# Substitutions in an antibody Fv against Legionella protein NCTC13315_00309

The surface covered by the starting antibody comprised several β-strands, their neighboring loops and the beginning of a helix on the UPF0125 protein NCTC13315_00309 from Legionella. It mixed aliphatic and aromatic side chains with charged ones.

Target sequence: MVNVEIVYVASDQTLTHLHCTLPNGATVNDALLQSGLYSRCPETQGLPVGIFSKRVEGTTTLKSGDRIEIYRPLSNDPKEKRRARAKKDS

Starting Fv: VH: EVQLVESGGGLVQPGGSLRLSCAASGFDIDDYRIHWVRQAPGKGLEWVASILPDFGNTYYADSVKGRFTISADTSKNTAYLQMNSLRAEDTAVYYCAREGRGRGKSDSLDYWGQGTLVTVSS VL: DIQMTQSPSSLSASVGDRVTITCRASQSIFSYLAWYQQKPGKAPKLLIYSASSLQSGVPSRFSGSRSGTDFTLTISSLQPEDFATYYCQQGLLFPNKFGTFGQGTKVEIK

Residues are numbered sequentially along each chain. All structures and binding changes described here were computational predictions, not observations.

Heavy-chain CDR-H2 lay against the target around R55 and Y71, while CDR-H3 reached target F52, G65 and R67. The light chain covered the strands bearing target E5, V7, V9, L15 and H17. Each mutant was made from, and compared with, the best design so far, called the parent.

## 1. Heavy-chain R33F/T58A/R103H and light-chain N96A

Our model estimated that these substitutions diminished binding. In the parent, heavy-chain R33 grazed target S53, T58 made no lasting contact, and R103 rested on target G65. Light-chain N96 hydrogen-bonded to the backbone of target V9 and lay against R72. Alanine cannot form that bond, but the mutant could not be placed reliably, leaving the cause open.

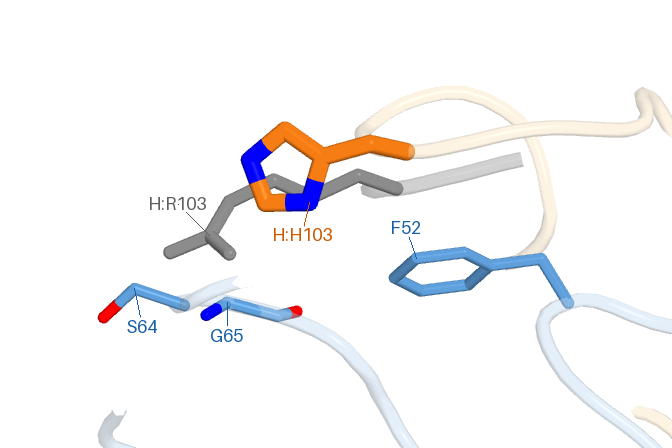
Heavy-chain R103H near target F52, S64 and G65, with the old side chain gray, the new one orange and target residues blue. The close-ups each come from a single predicted structure, whose polar contacts are dashed; the text follows the consensus of the predictions, so the two can differ.

## 2. Heavy-chain F55Y/R101S

There was reason to expect that this pair made binding weaker. Heavy-chain F55 had nestled among target P48, V49, K54, R55 and Y71, and R101 had leaned on target F52. The mutant's position was uncertain. An added hydroxyl may have fitted poorly at 55, or serine may have been too short at 101.

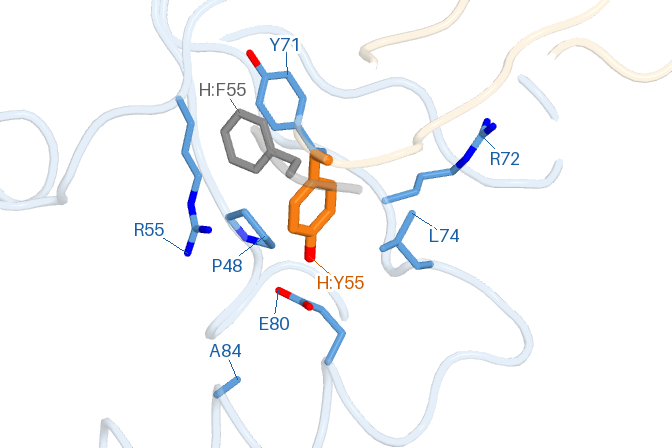
Heavy-chain F55Y with target P48, R55, Y71 and R72.

## 3. Heavy-chain F55Q/G56H/G102F and light-chain F30Y

These substitutions were predicted to weaken binding. Glutamine replaced the well-packed heavy-chain F55 ring with a polar amide, and bulky residues replaced glycines that had skimmed target L74, A84 and F52. Light-chain F30 had lain on target H17. Lost packing or altered loop shapes were plausible causes, though no dependable pose emerged.

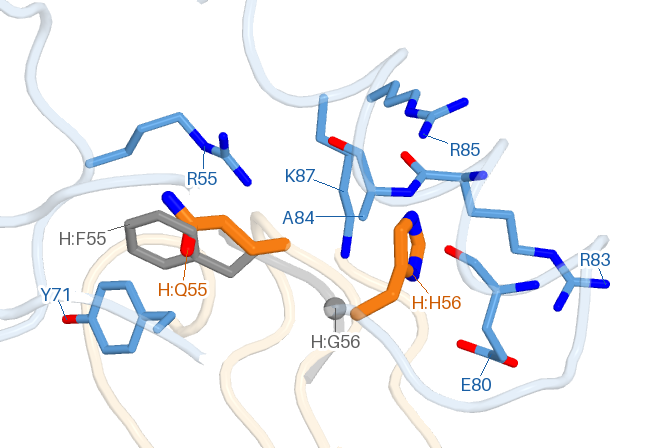
Heavy-chain F55Q/G56H laid onto the parent's pose, near target R55, Y71 and A84.

## 4. Light-chain F94P/N96L

Compared with the parent, this pair produced roughly equivalent computed binding. In CDR-L3, position 94 exchanged contact with target V7 for E69 and Y71. Leucine at 96 packed against target V9, whose backbone asparagine had hydrogen-bonded. The new packing may have offset what was lost.

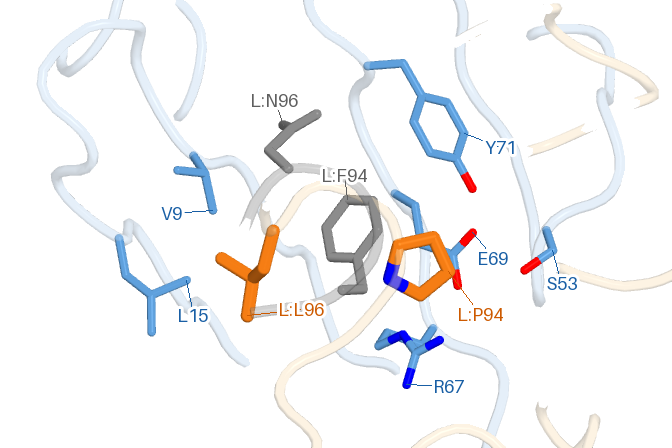
Light-chain F94P/N96L near target V9, E69 and Y71, with the parent laid onto the new pose.

## 5. Heavy-chain D54Y/R101P and light-chain L93P

This combination was expected to weaken the complex. It removed the heavy-chain D54 carboxylate, which had hydrogen-bonded to the backbone of target R55, and the R101 side chain beside target F52. Light-chain L93 had only brushed target V9 and Q13. Proline restricts the backbone and may have distorted either CDR3, but the mutant's pose remained unresolved.

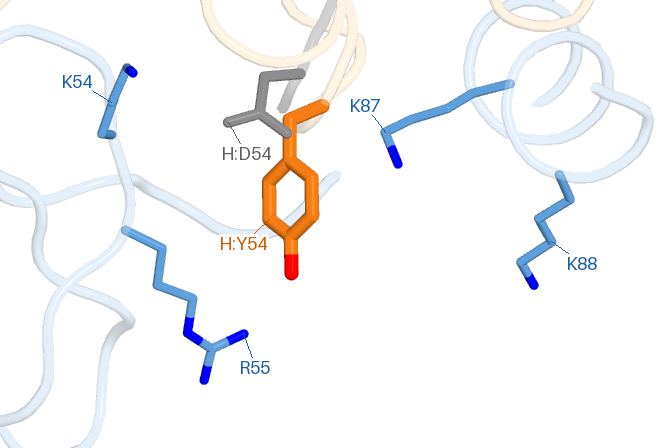
Heavy-chain D54Y with target K54, R55, K87 and K88.

## 6. Light-chain F94S

Our model estimated that F94S did not appreciably change binding. The light-chain ring had packed against target V7, and serine offers far less nonpolar surface. This suggested that the ring was dispensable, with the caveat that the mutant's placement was uncertain.

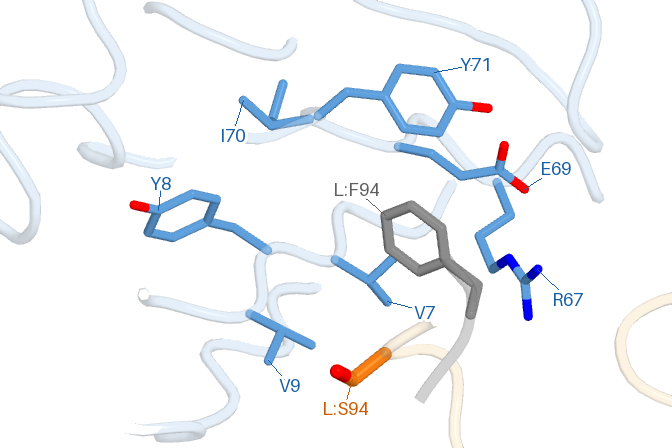
Light-chain F94S laid onto the parent's pose, near target V7, V9 and Y71.

## 7. Heavy-chain F55E and light-chain L93Y/K97Y

There was reason to expect weaker binding from these substitutions. Light-chain K97 had hydrogen-bonded to target Q13, which L93 also grazed. At heavy-chain 55, glutamate might have suited target K54 and R55 in charge, but could hardly replace a ring against P48, V49 and Y71. Without a trustworthy pose, this remained conjecture.

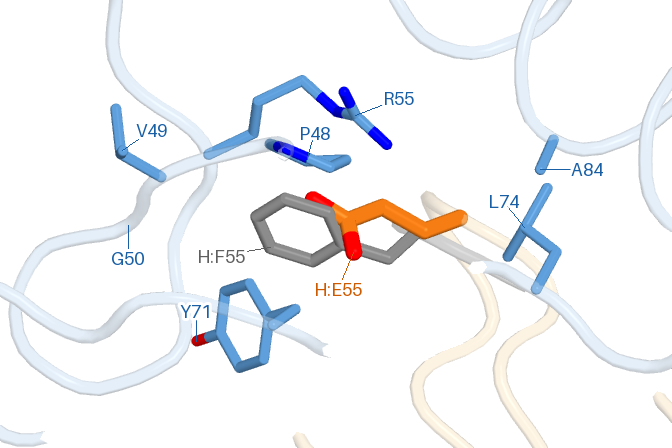
Heavy-chain F55E laid onto the parent's pose, near target P48, V49, R55 and Y71.

## 8. Light-chain Y32L/P95I

This pair left predicted binding about the same. Light-chain Y32 had hydrogen-bonded to target E5 and R67 and rested on H17, whereas leucine merely brushed R67. Position 95 lost touch with target Y71, the Fv shifted, and light-chain N96 lost its bond to the target V9 backbone. The contacts did not explain why these losses were tolerated.

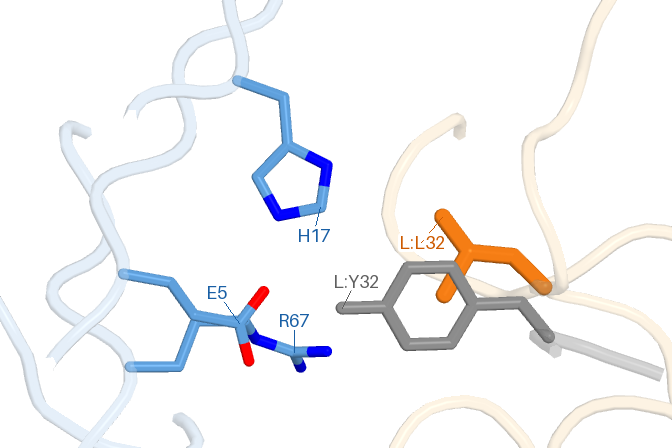
Light-chain Y32L with target E5, H17 and R67.

## 9. Heavy-chain D54T/Y59F and light-chain N96Q

Relative to the parent, these substitutions produced looser modelled binding. Heavy-chain D54 and light-chain N96 had hydrogen-bonded to the target backbone at R55 and V9, respectively, while heavy-chain Y59 had grazed target Y71. No reliable pose was obtained. Because the N96 bond had already proved expendable, losing the aspartate was a plausible cause.

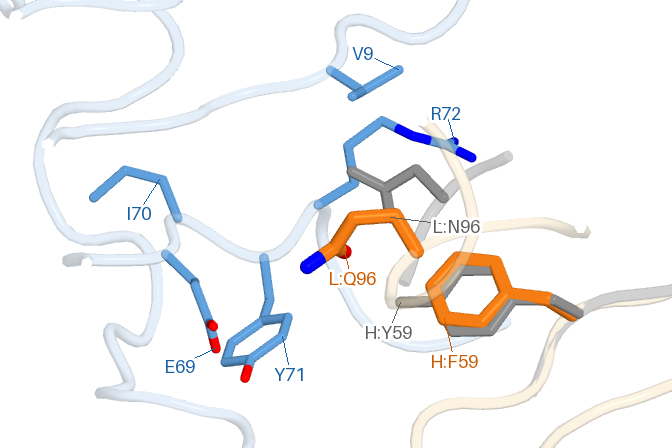
Light-chain N96Q and heavy-chain Y59F laid onto the parent's pose, near target V9, Y71 and R72.

## 10. Heavy-chain R103V and light-chain L93F

This pair was expected to leave the complex about as stable as before. In a shifted pose, heavy-chain V103 retained the contact with target G65, suggesting that it required no positive charge. Light-chain F93 packed against target V9 and L15 more fully than leucine had, without evident benefit.

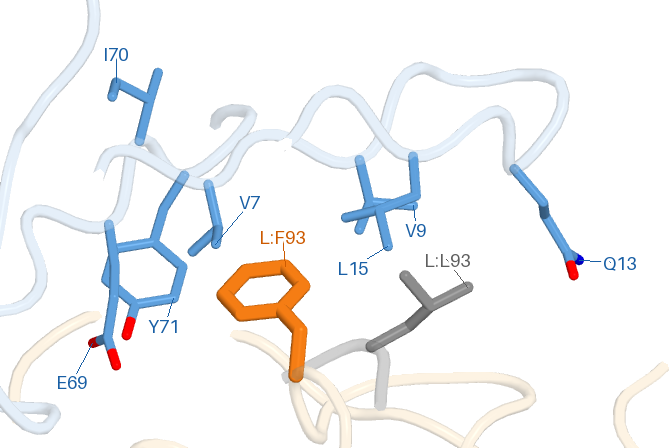
Light-chain L93F with target V7, V9, Q13 and L15.

## 11. Light-chain P95Y

Our model estimated that P95Y made little difference to binding. The light-chain proline had rested on target Y71, whereas tyrosine lay against V9. Light-chain N96 lost its hydrogen bond to that valine's backbone. Gains and losses appeared to balance.

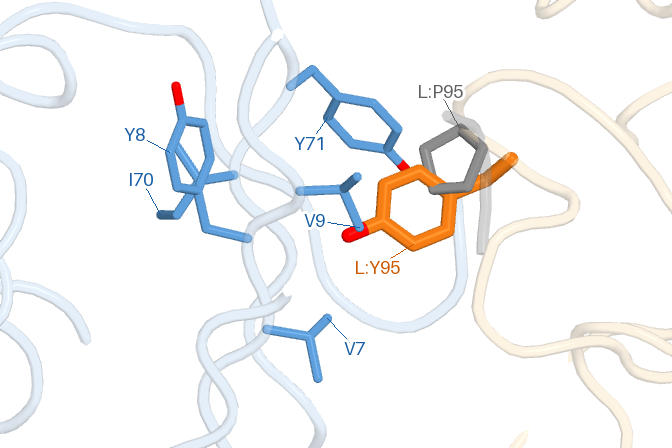
Light-chain P95Y with target V7, V9 and Y71.

## 12. Heavy-chain G56D/T58I/Y59N

There was reason to expect that these CDR-H2 substitutions made binding stronger. Heavy-chain G56 and T58 had made little or no contact, but D56 and I58 both packed against target L74, and D56 bonded to it backbone to backbone. N59 gave up a slight contact with target Y71.

As the Fv shifted, heavy-chain N57 reached target Y71, D54 bonded to target R55 through its own backbone, and D31 lost a salt bridge to target K54. The new grip on the helical leucine probably outweighed the losses. This mutant became the parent.

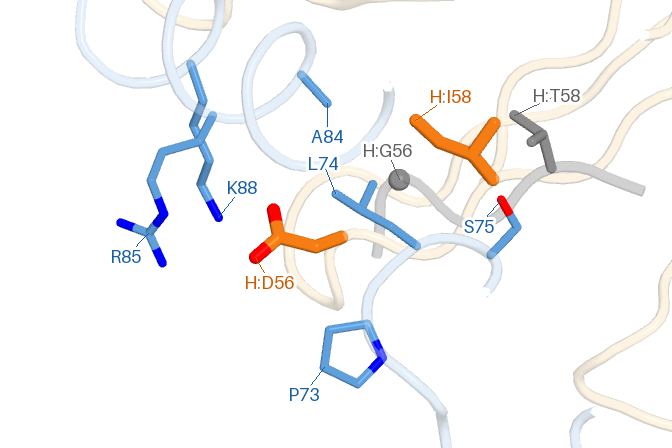
Heavy-chain G56D/T58I with target P73, L74 and S75.

## 13. Light-chain F30E/P95T

This pair greatly strengthened predicted binding. Light-chain E30 traded the phenylalanine's packing on target H17 for a hydrogen bond to H19, despite approaching the like-charged target E5. Position 95 moved from target Y71 to L15, and light-chain F94 settled against target V7 and V9. The polar contact, a CDR-L3 freed from proline's constraint, or both may have been responsible. Both substitutions were carried forward.

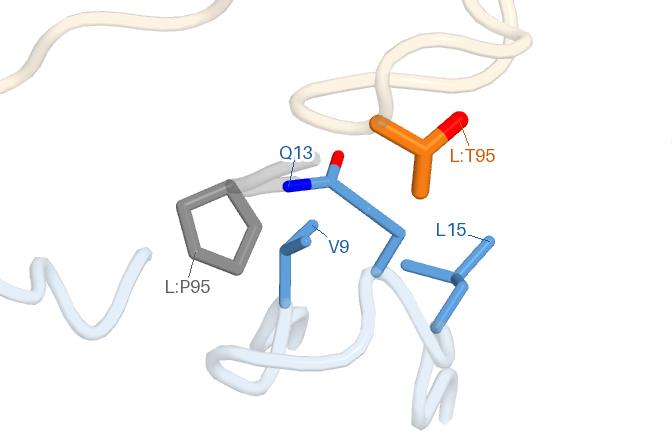
Light-chain P95T near target V9, Q13 and L15, with the parent laid onto the new pose.

## 14. Heavy-chain F55L/D56Y/N57E and light-chain T95L

Compared with the parent, these substitutions produced far looser computed binding. Heavy-chain L55 still touched target R55 and Y71, but no longer P48, V49, G50 or K54. Heavy-chain Y56 lost the backbone bond to target L74, E57 lost that to R72, and D54 lost its salt bridge with R55.

In the shifted pose, light-chain 95 moved from target L15 to V9, and the light-chain N-terminus bonded to target Q13. These contacts apparently could not compensate for the disruption of CDR-H2.

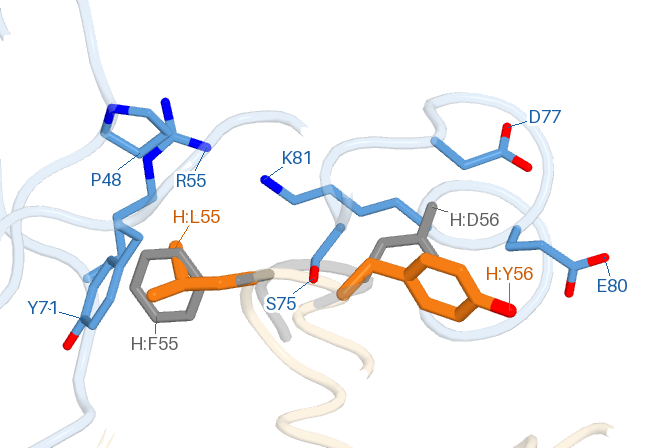
Heavy-chain F55L/D56Y near target P48, R55 and Y71, with the parent laid onto the new pose.

## 15. Heavy-chain N59Y

This reversion was expected to strengthen the complex. Asparagine had only skimmed target Q13, whereas tyrosine packed against target V9, and heavy-chain R101 gained contact with target S53. The larger ring presumably reached nonpolar surface that the amide could not. This implied that the gain in mutant 12 had come from positions 56 and 58. The tyrosine was retained.

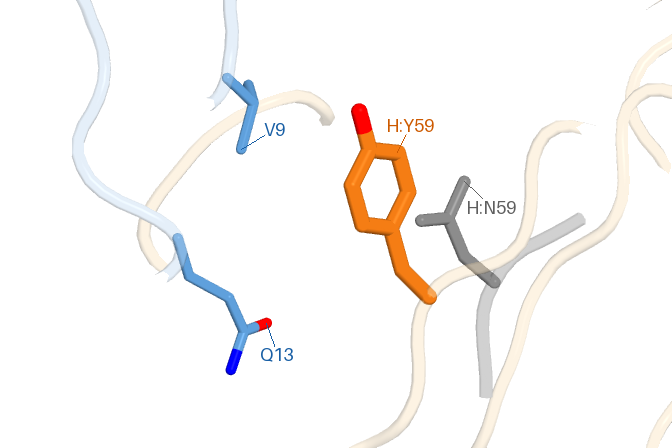
Heavy-chain N59Y with target V9 and Q13.

## 16. Light-chain L92I/N96Y

Our model estimated that this pair left binding essentially unchanged. Light-chain 92 lost its packing on target L15, and neither residue at 96 touched the target consistently. The pose shifted, and heavy-chain R103 lost a bond to the target S64 backbone. Neither lost contact seemed essential.

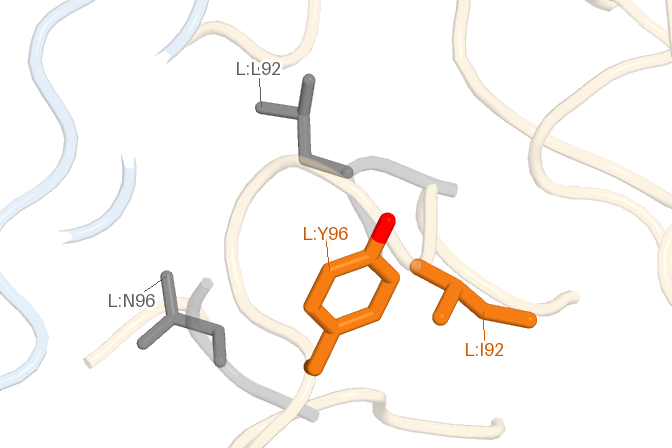
Light-chain L92I/N96Y, with the parent laid onto the new pose and no target residue close enough to draw.

## 17. Light-chain S31N/L92I/N96Y/F98K

There was reason to expect stronger binding from this combination. Comparison with mutant 16 implicated S31N, F98K or both, possibly acting together with the shared pair. Yet light-chain N31, I92 and K98 made no persistent target contact, and Y96 only grazed target L15, so the contacts did not account for the gain. This mutant became the parent.

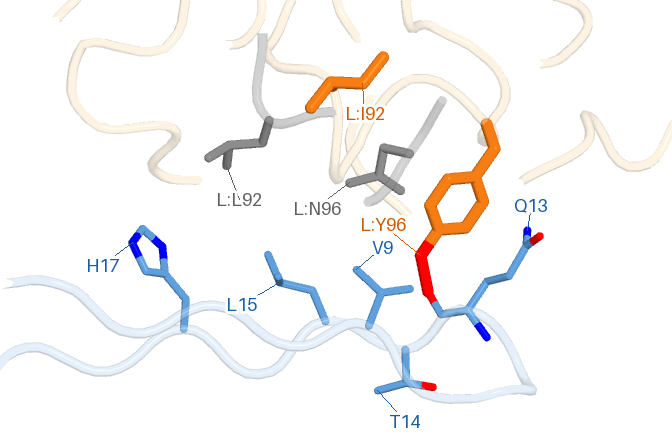
Light-chain L92I/N96Y with target V9, Q13, L15 and H17.

## 18. Heavy-chain Y59H and light-chain Y32W

This pair was predicted to weaken binding. Heavy-chain H59 kept the contact with target V9 but lost Q13. Light-chain W32 packed against target H17 and R67 without the tyrosine's hydrogen bonds to E5 and R67. Since Y32L had been tolerated in an earlier background, the smaller ring at 59 or tryptophan's bulk may have mattered more than those bonds.

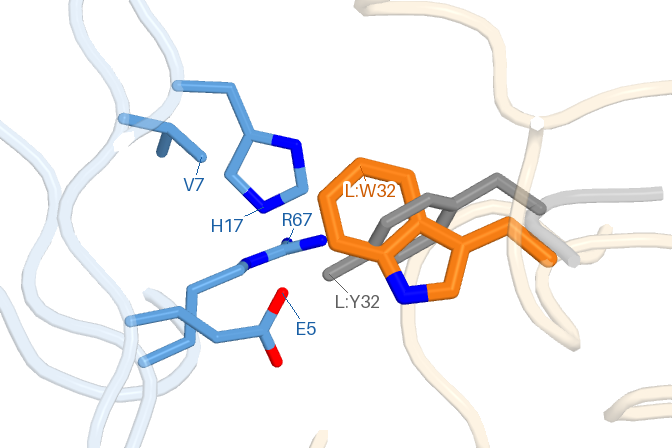
Light-chain Y32W with target E5, V7, H17 and R67.

## What the predictions favored on this target

The best design was mutant 17, predicted with a confident interface to bind far better than the starting Fv. It carried heavy-chain G56D/T58I and light-chain F30E/S31N/L92I/P95T/N96Y/F98K.

Final Fv: VH: EVQLVESGGGLVQPGGSLRLSCAASGFDIDDYRIHWVRQAPGKGLEWVASILPDFDNIYYADSVKGRFTISADTSKNTAYLQMNSLRAEDTAVYYCAREGRGRGKSDSLDYWGQGTLVTVSS VL: DIQMTQSPSSLSASVGDRVTITCRASQSIENYLAWYQQKPGKAPKLLIYSASSLQSGVPSRFSGSRSGTDFTLTISSLQPEDFATYYCQQGILFTYKKGTFGQGTKVEIK

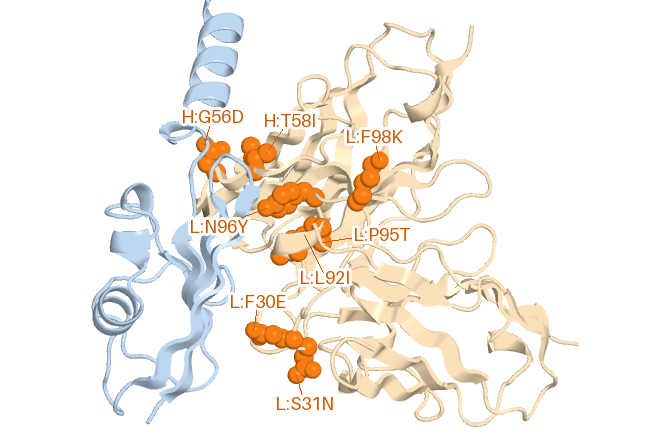
The final complex, with the target pale blue, the Fv pale orange and side chains differing from the start shown as orange spheres.

The predictions favored an interface centered on heavy-chain CDR-H2. They favored phenylalanine at 55 against target P48, V49, G50, K54, R55 and Y71, flanked by aspartate at 54 to pair with target R55 and asparagine at 57 to bond to the R72 backbone. Aspartate at 56 and an aliphatic residue at 58 suited target L74. Tyrosine at 59, covering target V9 and Q13, was the only improvement isolated by a single substitution.

Elsewhere, the best design paired heavy-chain D107 with target R67 and set light-chain L93 against target V7, V9 and L15. Light-chain E30 bonded to target H19, and Y32 to E5 and R67. The predictions favored E30 together with threonine at 95, while CDR-L3 tolerated varied side chains.

The changes to avoid were replacements of heavy-chain D54, F55 or R101, and large rings at heavy-chain 56. Each lowered predicted binding whenever tried, although always in the company of other substitutions.